A protein surface that mixes nonpolar side chains with acids and bases poses a double problem: a binder must cover the hydrocarbon while offering a partner to each polar group it takes away from water. The site considered here, on an N-acetyltransferase domain-containing protein from Candidatus Thorarchaeota, is such a surface, and the binder is a 66-residue miniprotein. All structures and outcomes below come from computation, not from an assay.

Target sequence: MIRRVQLNDIDDIMVIERQSFPIPWEYSIFLNICLHCGEKTSSKSKALFMDVMEKNGRVIGYAVWELDSSKSRGHILNLAIQQDERRRGNGRILLTHVINHLRSNGIRLCRLEVRESNIPARALYEGYGFIVSSKISEYYFDEDAIVYTLYL

Starting binder sequence: MKKRIMRYKARALVFKEKTEDGKIIYYIYLIDPKTREQKKIVLEYPASVNVIIDDEDDSVTITVEE

Co-folded model of the target and the binder:
Amino acid sequence: MIRRVQLNDIDDIMVIERQSFPIPWEYSIFLNICLHCGEKTSSKSKALFMDVMEKNGRVIGYAVWELDSSKSRGHILNLAIQQDERRRGNGRILLTHVINHLRSNGIRLCRLEVRESNIPARALYEGYGFIVSSKISEYYFDEDAIVYTLYL
Amino acid sequence: MKKRIMRYKARALVFKEKTEDGKIIYYIYLIDPKTREQKKIVLEYPASVNVIIDDEDDSVTITVEE
């Protein structure tokens, strides 16, 4: 089941976040996303969303994305599935949820960035229909990032 | 009135919270989209905050008036 994030989800989210990324987002960023989810200022046209995938009373995945209605653009900022729940189609299900939300809001394209070496994530996005639109090479402390775009 | 201009190469998440007495606190998270390194900026009771975000360039300009 996919639903809006709640405050009591954040501990589960942090477990997944720490197992998924070498540099995890800190607790307070998820807290603020949860407290302000879906809000936008009239002058900015941007809104930020976070939903969780729940199974058997546990959070097994989450997505954070934003939309910019003035630019007709979406951006996936974070997407993760619990290690034991990967490669079961859960990533595609969660991604479909985000894309359907963007489509229902008239968004024309969706972007994201992924580490070049993150082969499983790249396979997910490419298999979904995302195409490589650029490469970010100026972050010289580790590795390049691949920019993917899905036209909606 | 004092004015500060801060510039970063990052994605930005901007939250604002209104206190009981009507004052504004801004929480600004700067996130490197490649490395995921994070910087948190807390601005208490500014006269104004303007955040200009260029997602094409991953640039953020924060103008604060106190």

Mutations always refer to the binder. Each design is compared with the parent sequence, the best one found up to that point.

The first design, p.Leu13Lys + p.Pro33Ala, is strongly disfavored by the calculation. In the parent sequence, Leu13 on the binder's first strand rests against target Ile29 and Leu48, while the binder's loop residue Pro33 only grazes target Glu113. The mutant cannot be placed reliably on the target. A charge facing aliphatic side chains is the likely cost, although the loss of proline may contribute.

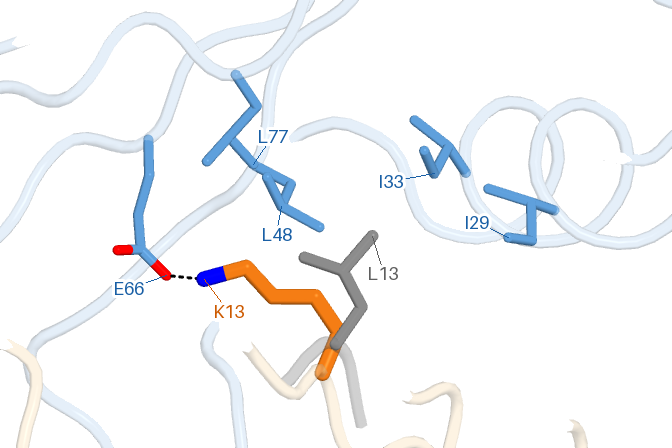
The p.Leu13Lys site near target Ile29 and Leu48, with the old side chain gray, the new one orange and target residues blue. These views use one predicted model apiece and draw its polar contacts as dashes; only those that persist from model to model count as bonds in the text.

The single mutation p.Lys34Phe is favored by the calculation and enters the parent sequence. The loop lysine hydrogen-bonds to the backbone of target Glu143 and lies against target Asp144 and Ala145. Phenylalanine instead contacts target Glu113, Ile136, Tyr139, Ala145 and Val147, and binder Thr35 settles against target Tyr140. Covering this largely nonpolar patch appears to be worth more than the hydrogen bond.

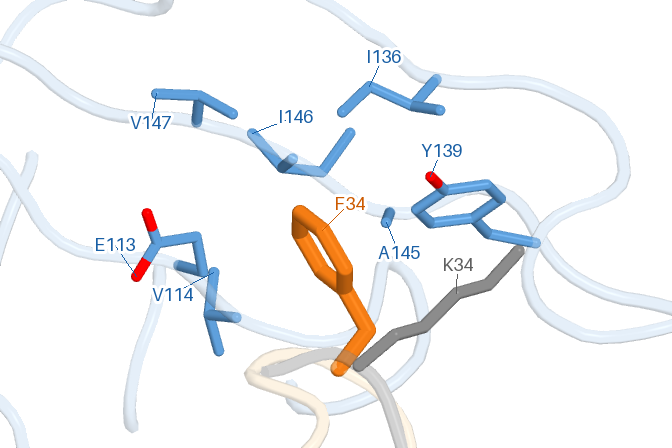
The p.Lys34Phe site with target Glu113, Ile136, Tyr139, Ala145 and Val147.

The calculation strongly disfavors p.Phe34Tyr + p.Gln38Asp. Tyrosine touches target Glu138 and Ala145 but leaves the rest of the patch, perhaps because its hydroxyl is costly to bury. On the binder's third strand, Gln38 hydrogen-bonds to the backbone of target Pro24 and Glu26 and leans on target Trp25 and Ile29. The shorter aspartate gives up these contacts and puts a negative charge near target Glu26. Either mutation could account for the loss.

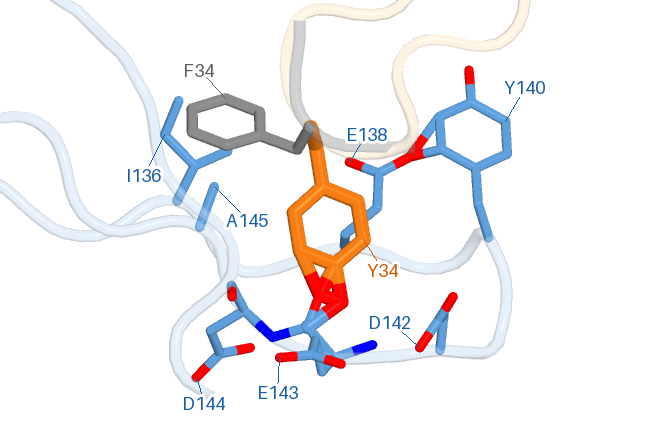
The p.Phe34Tyr site with target Ile136, Glu138 and Ala145.

The pair p.Tyr29Met + p.Gln38His is also heavily disfavored. Tyr29, on the binder's second strand, hydrogen-bonds to Ser28 and Asn32 of a target helix and covers Ile29 in the same helix. Methionine lacks the hydroxyl, and histidine may not reproduce the backbone bonds of the glutamine. These remain inferences, since no dependable complex is predicted.

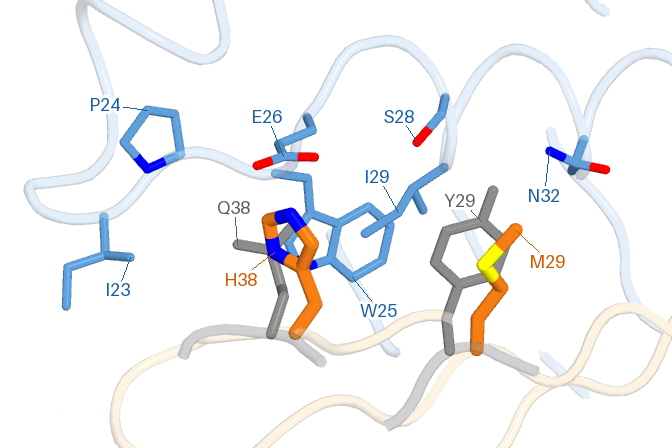
The p.Tyr29Met + p.Gln38His sites with target Pro24, Trp25, Glu26, Ser28 and Asn32.

Next, p.Ile31Val + p.Glu37Ala is disfavored by a wide margin. Binder Ile31, on the second strand, spans target Trp25 and Ile29, whereas valine, one carbon smaller, reaches only the tryptophan. Binder position 37 merely brushes target Ile23 with either side chain. Among other shifts, binder Arg36 trades its bond to the backbone of target Ile23 for one to target Asn78. Looser central packing is a plausible cause, though it is not tested alone.

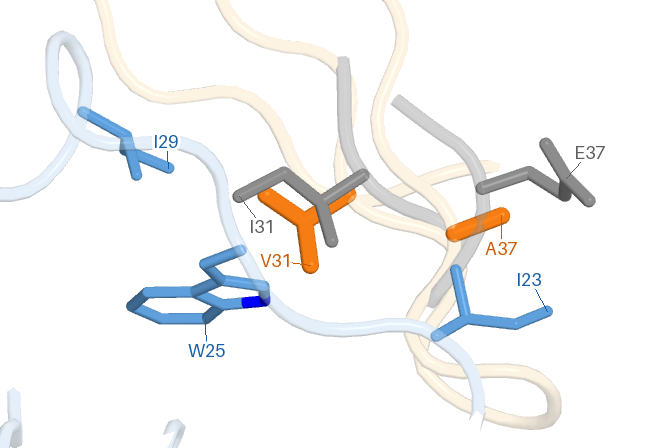
The p.Ile31Val + p.Glu37Ala sites with target Ile23, Trp25 and Ile29.

The design p.Arg11Lys + p.Tyr27Arg is favored, and both mutations are carried forward. Lysine on the first strand keeps arginine's salt bridge to target Glu66 and its packing against target His75 and Leu77, but loses the hydrogen bond to that histidine and sits near the like charge of target Lys46. Binder position 27 hardly meets target Asn32 before or after. The local contacts do not explain the gain, which may come from new bonds between target Arg111 and binder Asp55 and Asp58.

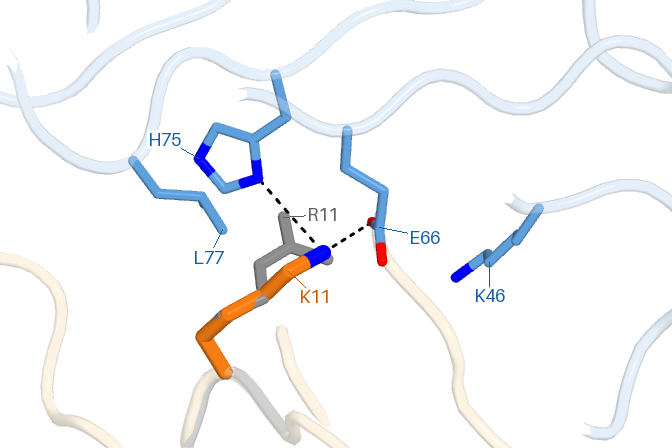
The p.Arg11Lys site with target Lys46, Glu66, His75 and Leu77.

With p.Arg36Lys + p.Asp55Glu, the design is strongly disfavored. Arg36, on the binder's third strand, forms a salt bridge with target Glu17, lies against target Phe21 and Ile23, and hydrogen-bonds to the latter's backbone. Lysine retains the charge but makes only glancing contacts. On the binder's fourth strand, Glu55 keeps the salt bridge to target Lys46 but loses the backbone bond to target Arg111. The comparison suggests that position 36 needs the reach and flat, hydrogen-bonding end of arginine.

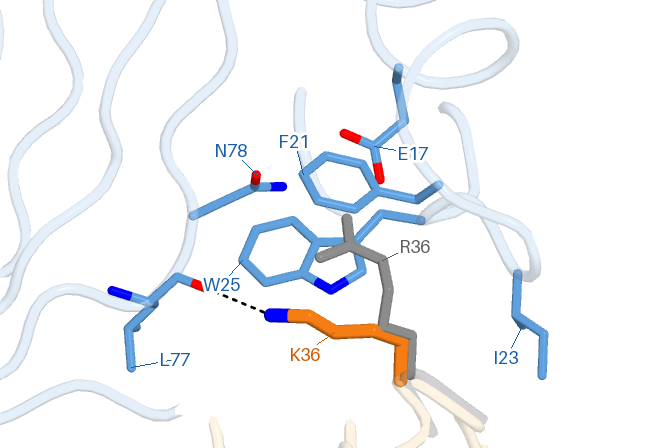
The p.Arg36Lys site with target Glu17, Phe21, Ile23 and Trp25.

The calculation favors p.Glu17Asp + p.Ala47Pro, which becomes the parent sequence. The binder's Glu17, on the first strand, has no lasting partner, but aspartate hydrogen-bonds to target His36. Binder position 47 stays off the interface, where proline might stiffen its loop. Elsewhere, binder Asp55 gains a backbone hydrogen bond with target Lys46, and binder Glu56 and Asp57 gain salt bridges to target Lys71 and Arg73, respectively. Neither mutation can be credited separately.

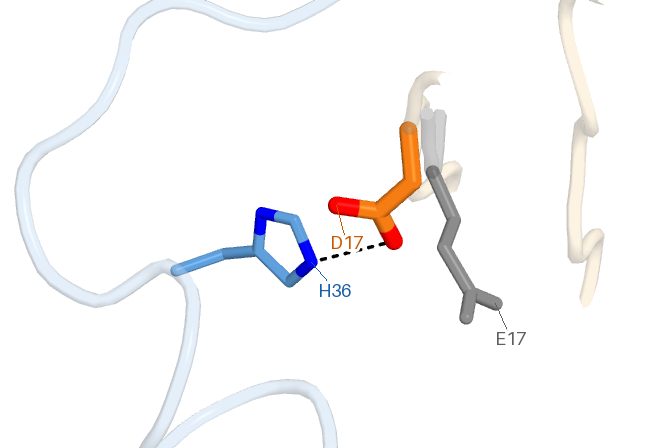
The p.Glu17Asp site with target His36.

The combination p.Tyr29Val + p.Arg36Phe is sharply disfavored. Valine still touches target Ile29 but cannot hydrogen-bond to target Ser28 or Asn32. Phenylalanine abandons the arginine's site beside target Glu17 and lies against target Arg115. New bonds from binder Lys40 to target Glu26 and Ser28 evidently do not compensate.

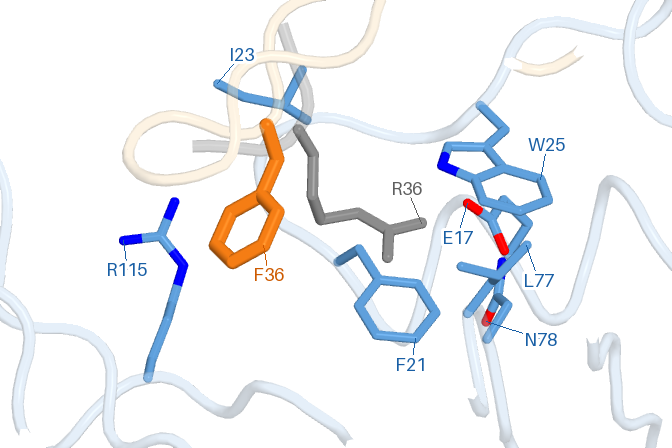
The p.Arg36Phe site with target Glu17, Phe21, Ile23 and Arg115.

The design p.Ala12Pro + p.Thr61Ile is neither favored nor disfavored, so the parent sequence stands. Neither original residue holds a contact with the target. Proline on the first strand just skims target Glu66, and isoleucine on the fifth strand finds no partner.

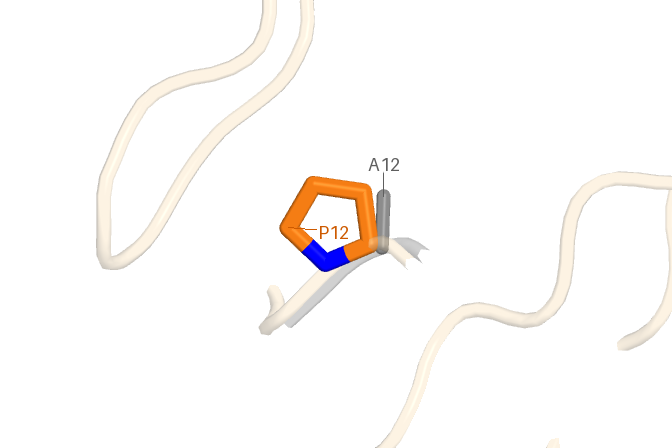
The p.Ala12Pro site, with no target residue near enough to draw.

Taken alone, p.Ala12Pro is again essentially neutral and is not kept. The proline skims target Glu66 as before, while the binder's acidic residues rearrange: Asp57 replaces Asp55 in the salt bridge to target Lys46, and Asp58 releases target Arg111. Together, the two designs imply that p.Thr61Ile also matters little.

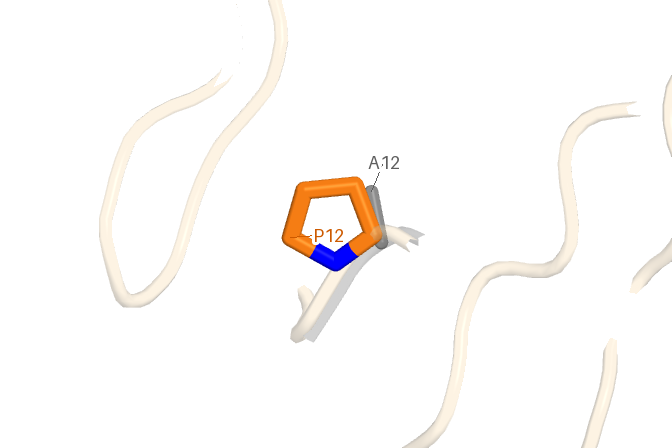
The p.Ala12Pro site in the single mutant, with no target residue in drawing range.

The calculation heavily disfavors p.Arg36Met + p.Asp55Leu. Methionine contacts target Trp25 and Asn78 but cannot pair with target Glu17. Leucine loses the aspartate's bonds to target Lys46 and only brushes that region. Each mutation removes the partner of a charged target residue, which probably outweighs any new nonpolar contact.

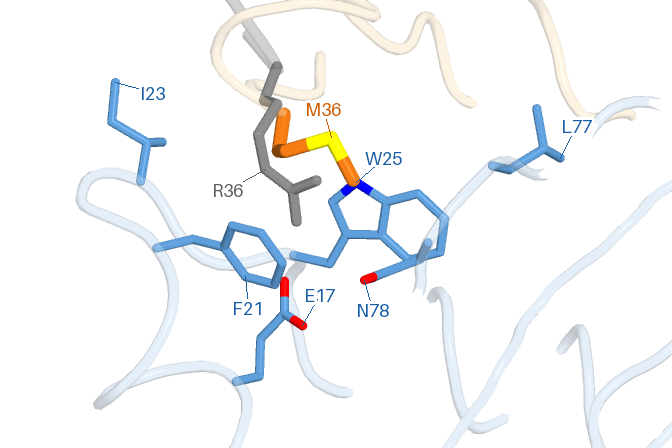
The p.Arg36Met site with target Glu17, Ile23, Trp25 and Asn78.

The calculation is about indifferent to p.Met6Gln, and the parent sequence is retained. Neither side chain at this first-strand position engages the target, consistent with polarity making little difference there.

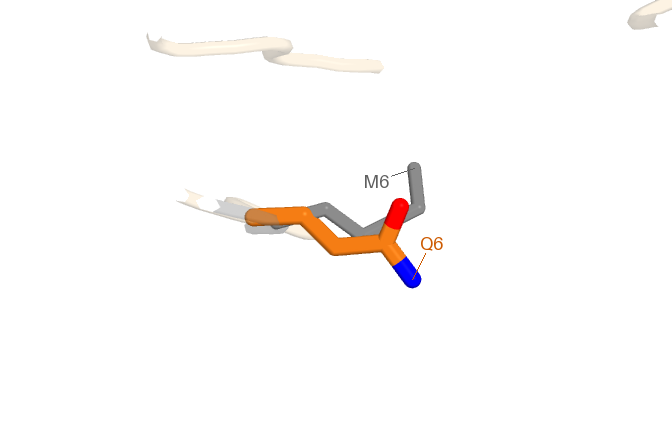
The p.Met6Gln site, with no target residue close enough to show.

The pair p.Asp17Asn + p.Tyr29Ile is strongly disfavored. Asparagine preserves the hydrogen bond to target His36, although it removes a charge. Isoleucine, like valine earlier, keeps contact with target Ile29 but forfeits the bonds to target Ser28 and Asn32. The missing tyrosine is thus the likelier cause.

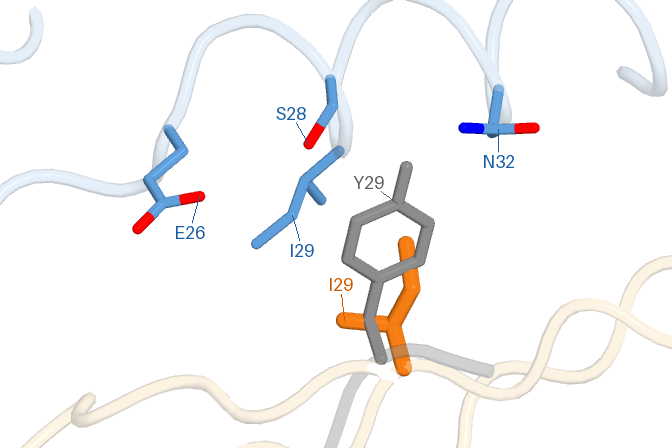
The p.Tyr29Ile site with target Ser28, Ile29 and Asn32.

On its own, p.Asp57Ile is disfavored by a large margin. The loop aspartate forms a salt bridge with target Arg73, whereas isoleucine makes no lasting contact. Its binder neighbors also change, with Glu56 losing target Lys71 and Asp55 moving its backbone bond from target Lys46 to target Arg111. The aspartate appears to help hold this acidic segment against a basic part of the target.

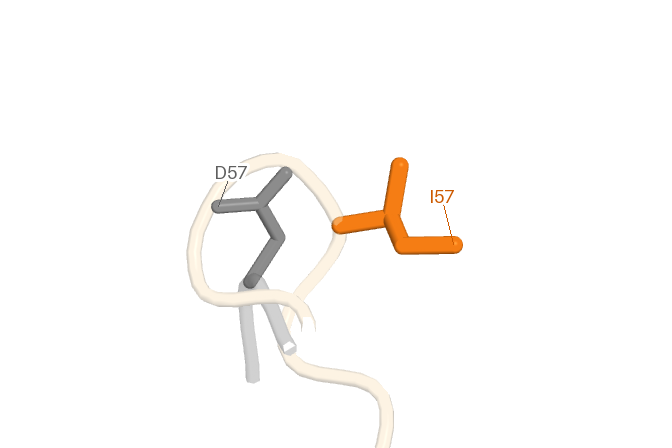
The p.Asp57Ile site, with the old binder overlaid on the new pose and no target residue near enough to draw.

The mutation p.Ser59Asp comes out roughly level with the parent sequence and is not adopted. Neither residue at this fifth-strand position has a regular target partner, so the added charge goes unpaired. Binder Phe34 picks up contacts with target Phe141, Glu143 and Asp144, without evident benefit.

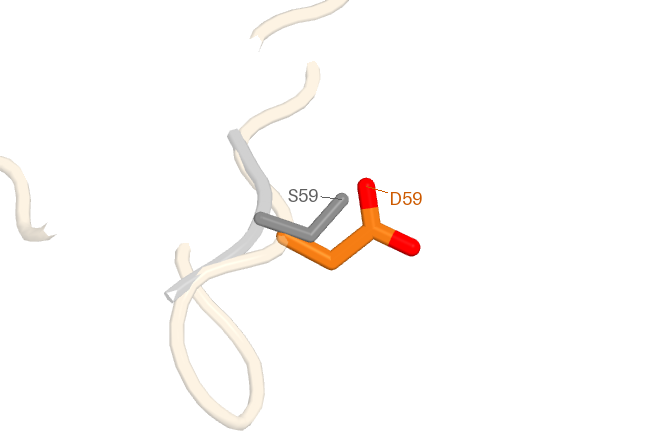
The p.Ser59Asp site, with no target residue within drawing distance.

The best design overall is p.Arg11Lys + p.Glu17Asp + p.Tyr27Arg + p.Lys34Phe + p.Ala47Pro, which the calculation strongly favors over the start and whose interface is predicted with confidence.

Final binder sequence: MKKRIMRYKAKALVFKDKTEDGKIIYRIYLIDPFTREQKKIVLEYPPSVNVIIDDEDDSVTITVEE

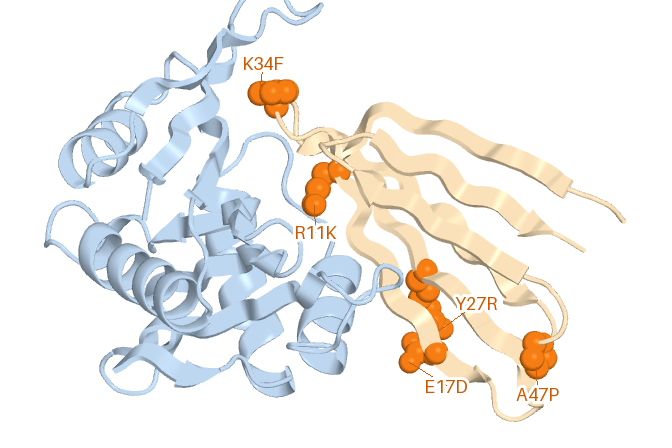
The final complex, with the target pale blue, the binder pale orange and side chains that differ from the start as orange spheres.

The predictions favor a binder that combines nonpolar packing with precisely placed polar groups. Binder Leu13, Phe15 and Ile31 cover the target surface formed by Trp25, Ile29, Ile33 and Leu48. Phenylalanine at binder position 34, the only gain traced to a single mutation, covers target Ile136, Ala145 and Val147. The preferred polar anchors on the binder are Tyr29 for target Ser28 and Asn32, Arg36 for target Glu17, and Gln38 for the target backbone, although each is changed only in double mutants. Binder Lys11 and Asp17 suit target Glu66 and His36, and acids at binder positions 55 to 58 complement target Lys46, Lys71, Arg73 and Arg111.

The predictions argue against placing charge in the nonpolar center, shortening side chains there, or exchanging a paired polar group for hydrocarbon. Even a replacement of like charge may fail if it lacks the geometry to reach the same partners.